Q: The target is a carrier domain-containing protein from Desulfovibrio: MQHNEFIDIFKDVIQSDSDIAMDSTLEGIEEWDSMAMMALIAYFDVKLGITVTFDQLHALKCVRDVALLVPGFEA

The starting nanobody, numbered sequentially along its chain, is: QVQLVESGGGLVQAGDSLRLSCAASGRTFEIRIMGWFRQAPGKERERVASILWSNGSTDYADSVKGRFTISRDNAKRTLYLQMNTLKPEDTAVYYCAAFDSDREFYWGQGTQVTVSS

A: Every structure and binding outcome here is a prediction from modeled complexes, not a measurement.

Q: What happens when the binder's serine 50 goes to threonine and arginine 103 to tyrosine?

A: The pair is predicted to weaken binding, so the parent sequence stays. In CDR2, Thr50 rests against target Phe54, which serine only grazes. In CDR3, Tyr103 trades a salt bridge with target Asp12 for packing against Val13 and Tyr43. Binder Lys65 also loses its salt bridge to target Asp55. This trial cannot separate the mutations' effects.

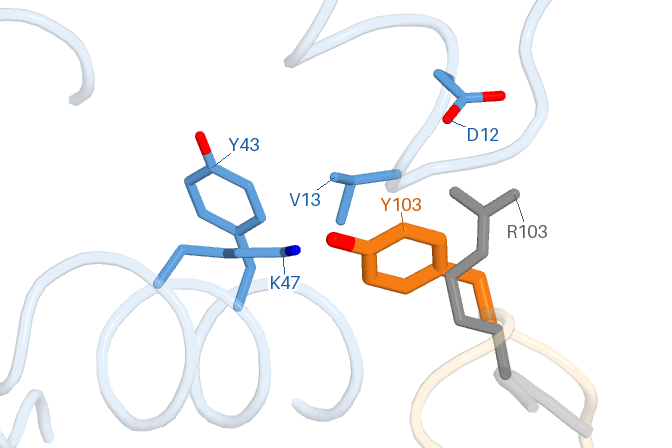
Arginine 103 to tyrosine, with the old side chain gray, the new one orange, and target Asp12, Val13, Tyr43 and Lys47 blue. These views use one predicted model apiece and draw its polar contacts as dashes; the description keeps to bonds found in a majority of the models.

Q: What about arginine 32 to leucine with serine 54 to proline?

A: This variant is predicted to bind worse and is dropped. Leu32 in CDR1 keeps target Val46 and adds Ala42, but proline lacks the hydroxyl that bonds Ser54 to target Asp45. Binder Asn55 also loses its hydrogen bond to target Thr51. These losses may outweigh the added packing.

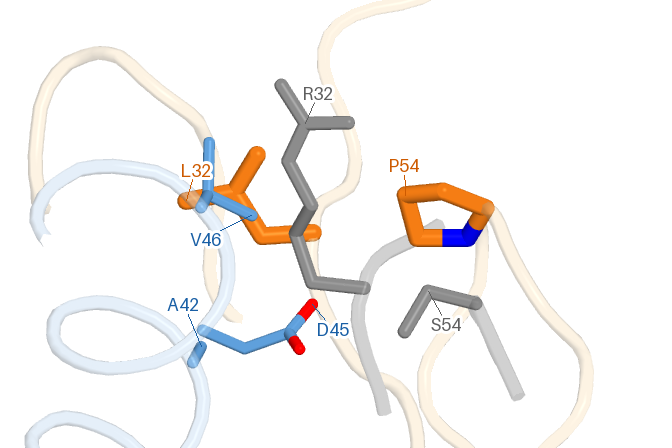
Arginine 32 to leucine and serine 54 to proline, with target Ala42, Asp45 and Val46.

Q: And arginine 32 to methionine, arginine 103 to tyrosine and glutamate 104 to arginine?

A: Together they are predicted to strengthen binding, and this becomes the parent sequence. Met32 covers target Ala42 as well as Val46. Tyr103 gives up the salt bridge but lies against target Asp12, Val13 and Tyr43, while its backbone hydrogen-bonds to Gln15. Arg104, like the glutamate before it, makes no lasting contact. Broader nonpolar coverage of the target's helices may explain the gain, though no single mutation can claim it.

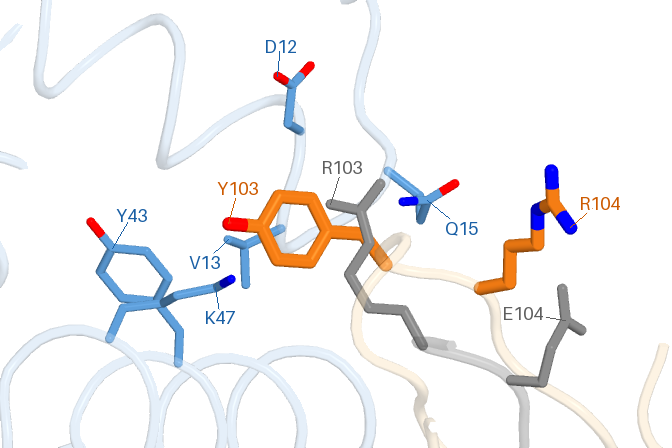
Arginine 103 to tyrosine and glutamate 104 to arginine, with target Asp12, Val13, Gln15 and Tyr43.

Q: How do glycine 35 to serine, aspartate 59 to glutamate and phenylalanine 99 to tryptophan fare?

A: They are predicted to weaken binding greatly, and none is kept. Binder position 35 only brushes target Met38 either way. Glu59 adds a hydrogen bond to the backbone of target Asp55 but brings the two negative charges close. Trp99 leaves target Ala42 and reaches Met35 and Met38. Repulsion or crowding could be responsible.

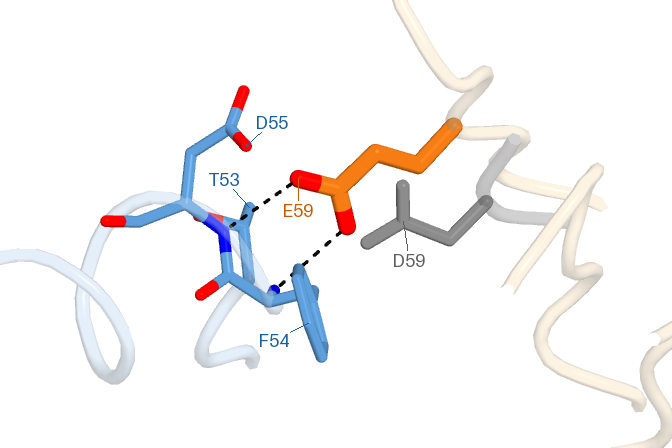
Aspartate 59 to glutamate, with target Thr53, Phe54 and Asp55.

Q: What comes of leucine 52 to phenylalanine plus asparagine 55 to phenylalanine?

A: The result is predicted to bind far worse and is discarded. In the parent sequence, Leu52 sits against target Ile41 and Asp45, and Asn55 skims Asp45. The variant has no reliable modeled placement, so its contacts are unknown. Two rings may be too bulky for this part of CDR2.

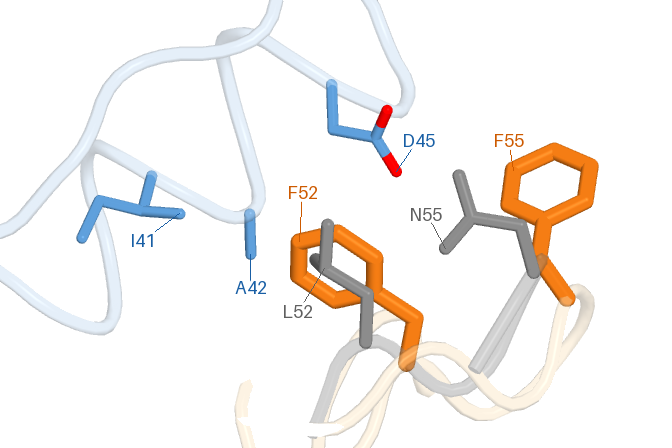
Leucine 52 and asparagine 55 each to phenylalanine, with target Ile41, Ala42 and Asp45.

Q: What does tyrosine 103 to glycine do?

A: It is predicted to weaken binding sharply, so tyrosine stays. Glycine preserves the backbone hydrogen bond to target Gln15 but has no side chain to lay against Asp12, Val13 and Tyr43. That suggests the ring's packing matters, although glycine may also loosen the loop.

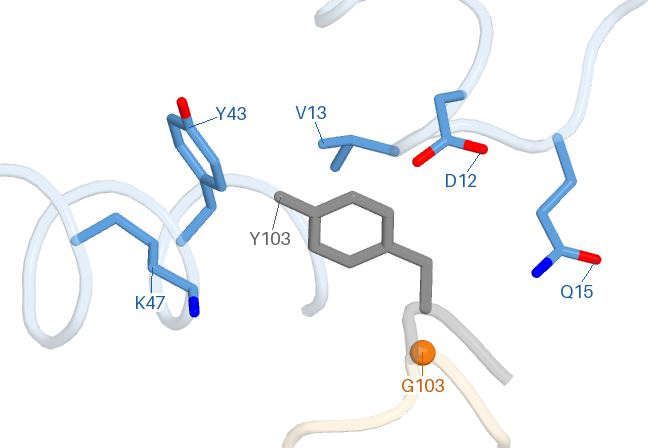
Tyrosine 103 to glycine, with target Asp12, Val13, Gln15 and Tyr43.

Q: And leucine 52 to tyrosine?

A: This design is predicted to bind much worse, and leucine is retained. Tyr52 keeps target Ile41, exchanges Asp45 for Thr51, and hydrogen-bonds to the backbone of Val52. Both trials with a ring here fare badly, suggesting that a smaller aliphatic side chain fits this helix better.

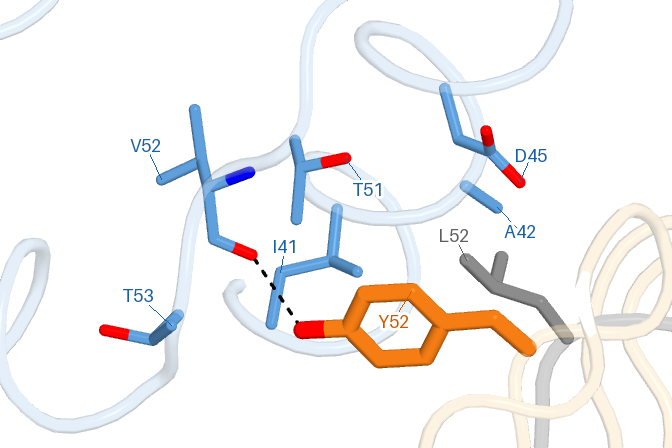
Leucine 52 to tyrosine, with target Ile41, Asp45, Thr51 and Val52.

Q: How does serine 50 to threonine do alone?

A: It is predicted to strengthen binding and joins the parent sequence. Threonine's extra methyl group turns glancing contacts with target Met38 and Phe54 into close packing, plausibly filling a small hydrophobic gap. The gain comes even though binder Asp59 loses its hydrogen bond to the backbone of target Phe54. The first trial, with this mutation paired in another background, shows no such benefit.

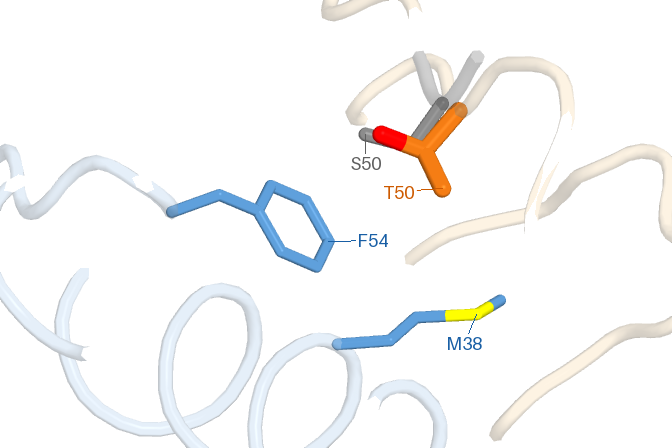
Serine 50 to threonine, with target Met38 and Phe54.

Q: What about aspartate 59 to tyrosine?

A: The mutation is predicted to weaken binding and is left out. Asp59 touches only target Phe54, whereas tyrosine also reaches Ile41 and Thr53 and hydrogen-bonds to the backbone of Val52. These added contacts do not explain the decline.

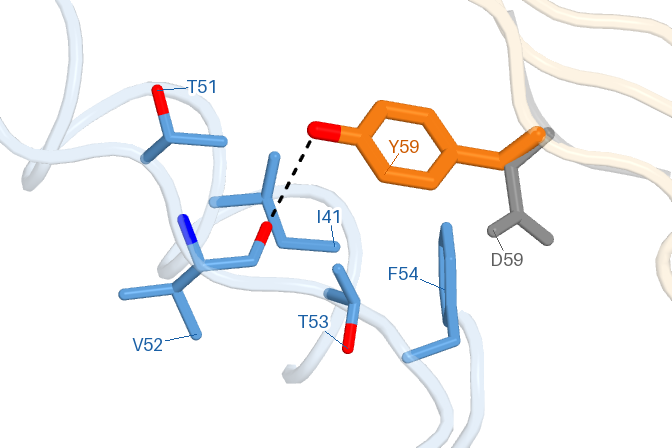
Aspartate 59 to tyrosine, with target Ile41, Val52, Thr53 and Phe54.

Q: And phenylalanine 99 to valine?

A: The variant is predicted to bind about as well, so the parent sequence is unchanged. Valine holds target Ala39 but lets go of Ala42. Nearby, binder Ala97 gains target Met35, and binder Phe105 loses target Met38 while gaining Gln15. These shifts may cancel out.

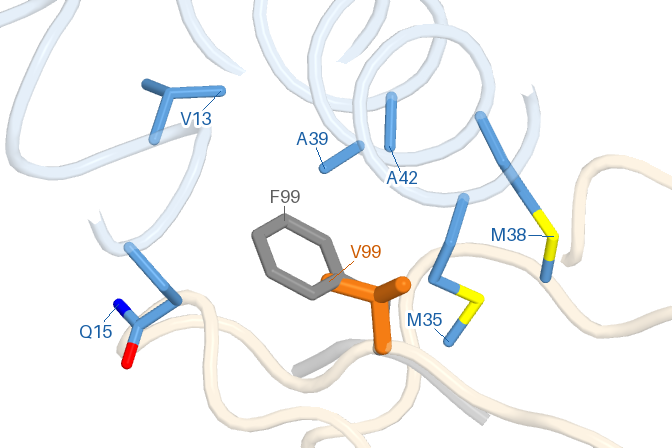
Phenylalanine 99 to valine, with target Gln15, Met35, Met38, Ala39 and Ala42.

Q: What about phenylalanine 99 to methionine?

A: Methionine is predicted to weaken binding and is not adopted. Like valine, it keeps only target Ala39. Here, though, binder Phe37 loses target Met35, and binder Tyr103 loses its backbone bond to target Gln15. The long, flexible side chain may unsettle its neighbors.

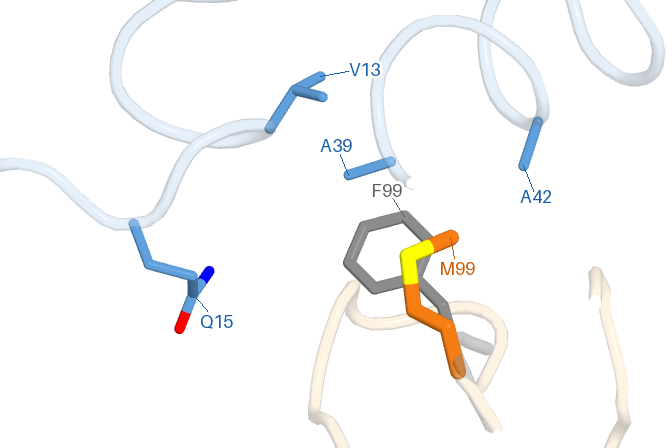
Phenylalanine 99 to methionine, with target Val13, Gln15, Ala39 and Ala42.

Q: How does methionine 32 to phenylalanine turn out?

A: The nanobody is predicted to bind far worse, so methionine remains. Both side chains meet target Ala42 and Val46, leaving the drop unexplained by contacts. A rigid ring may adapt less readily to this helical surface.

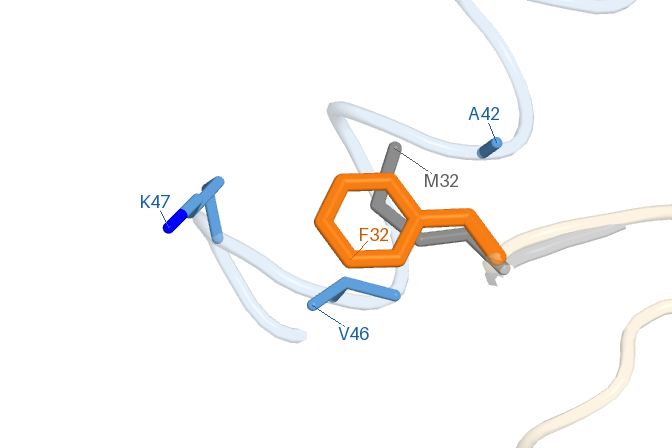
Methionine 32 to phenylalanine, with target Ala42, Val46 and Lys47.

Q: What follows from isoleucine 33 to alanine with tryptophan 53 to isoleucine?

A: These mutations are predicted to strengthen binding, and both enter the parent sequence. Ala33 keeps target Met38 and releases Ala42, which binder Leu52 picks up. Binder position 53 has no persistent contact before or after. Binder Ala97 gains target Met35, and binder Phe105 trades target Met38 for Ile14. Smaller side chains may let the loops settle differently, but neither mutation is tested alone.

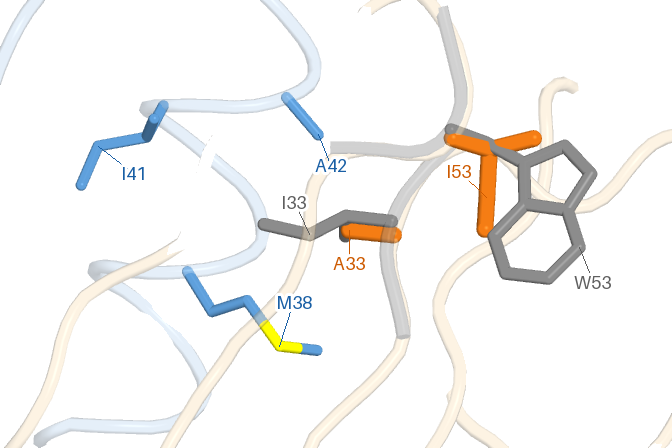
Isoleucine 33 to alanine and tryptophan 53 to isoleucine, with target Met38, Ile41 and Ala42.

Q: What does aspartate 59 to tyrosine do in this background?

A: It is predicted to weaken binding severely, so aspartate stays. Tyrosine again extends beyond target Phe54 to Ile41, Thr53 and the Val52 backbone. Meanwhile, binder Ala97 loses target Met35, and binder Phe105 leaves target Ile14 and Gln15 for Met38. Accommodating the ring may disturb how CDR3 sits.

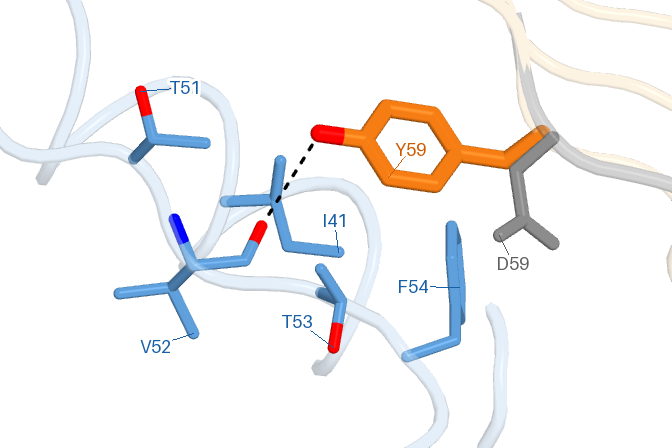
Aspartate 59 to tyrosine, with target Ile41, Val52, Thr53 and Phe54.

Q: And phenylalanine 99 to valine in this background?

A: Now it is predicted to bind better, and valine is carried into the parent sequence. As before, it keeps target Ala39 and gives up Ala42, so its own contacts do not explain the gain. The mutations at binder positions 33 and 53 apparently turn a neutral change into a useful one.

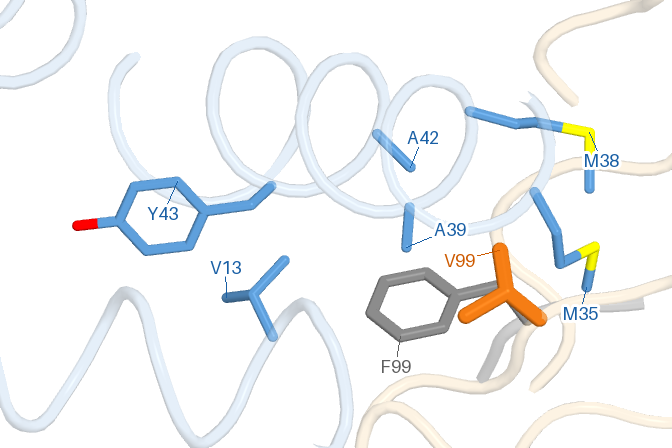
Phenylalanine 99 to valine, with target Met35, Met38, Ala39 and Ala42.

Q: What happens with serine 54 to glycine?

A: Binding is predicted to stay about the same, and serine is kept. Glycine loses the hydrogen bond to target Asp45, but binder Asn55 forms one with that residue, which may compensate.

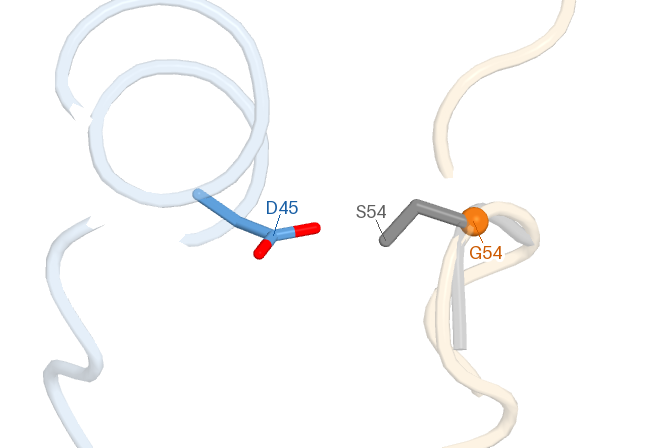
Serine 54 to glycine, with target Asp45.

Q: Which design comes out best overall?

A: The one carrying Met32, Ala33, Thr50, Ile53, Val99, Tyr103 and Arg104. It is predicted to bind far better than the starting nanobody, with a confidently modeled interface: QVQLVESGGGLVQAGDSLRLSCAASGRTFEIMAMGWFRQAPGKERERVATILISNGSTDYADSVKGRFTISRDNAKRTLYLQMNTLKPEDTAVYYCAAVDSDYRFYWGQGTQVTVSS

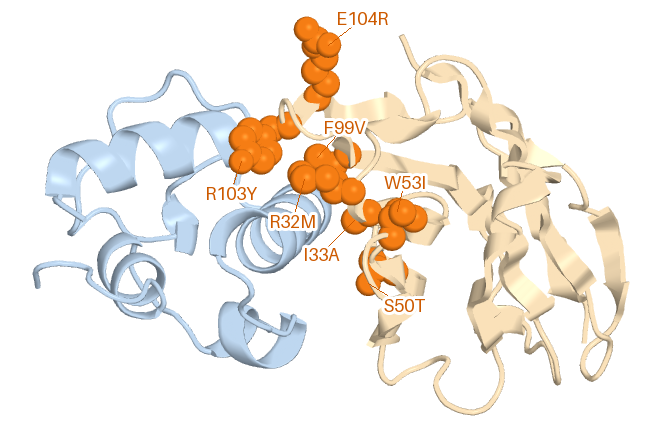
The final complex, with the target pale blue, the binder pale orange and side chains that differ from the start as orange spheres.

Q: What does this target want from a binder?

A: The predictions favor closely fitted, mostly nonpolar packing. In CDR3, they favor aromatic Tyr103 against target Asp12, Val13 and Tyr43, and compact Val99 on target Ala39 once binder positions 33 and 53 are smaller. Elsewhere they favor flexible Met32 on target Ala42 and Val46, Thr50 on target Met38 and Phe54, and aliphatic Leu52 on target Ile41, Ala42 and Asp45.

Binder Phe37, Phe105 and Trp107 gather around target Met35, and binder Arg47 meets target Phe54, though no trial varies them. A hydrogen bond to target Asp45 from binder position 54 or 55 appears worth preserving.

The predictions disfavor the aromatic replacements tried at binder positions 32, 52 and 59, methionine at 99, and removing the ring at 103. Against this surface, fit appears to matter more than extra contacts.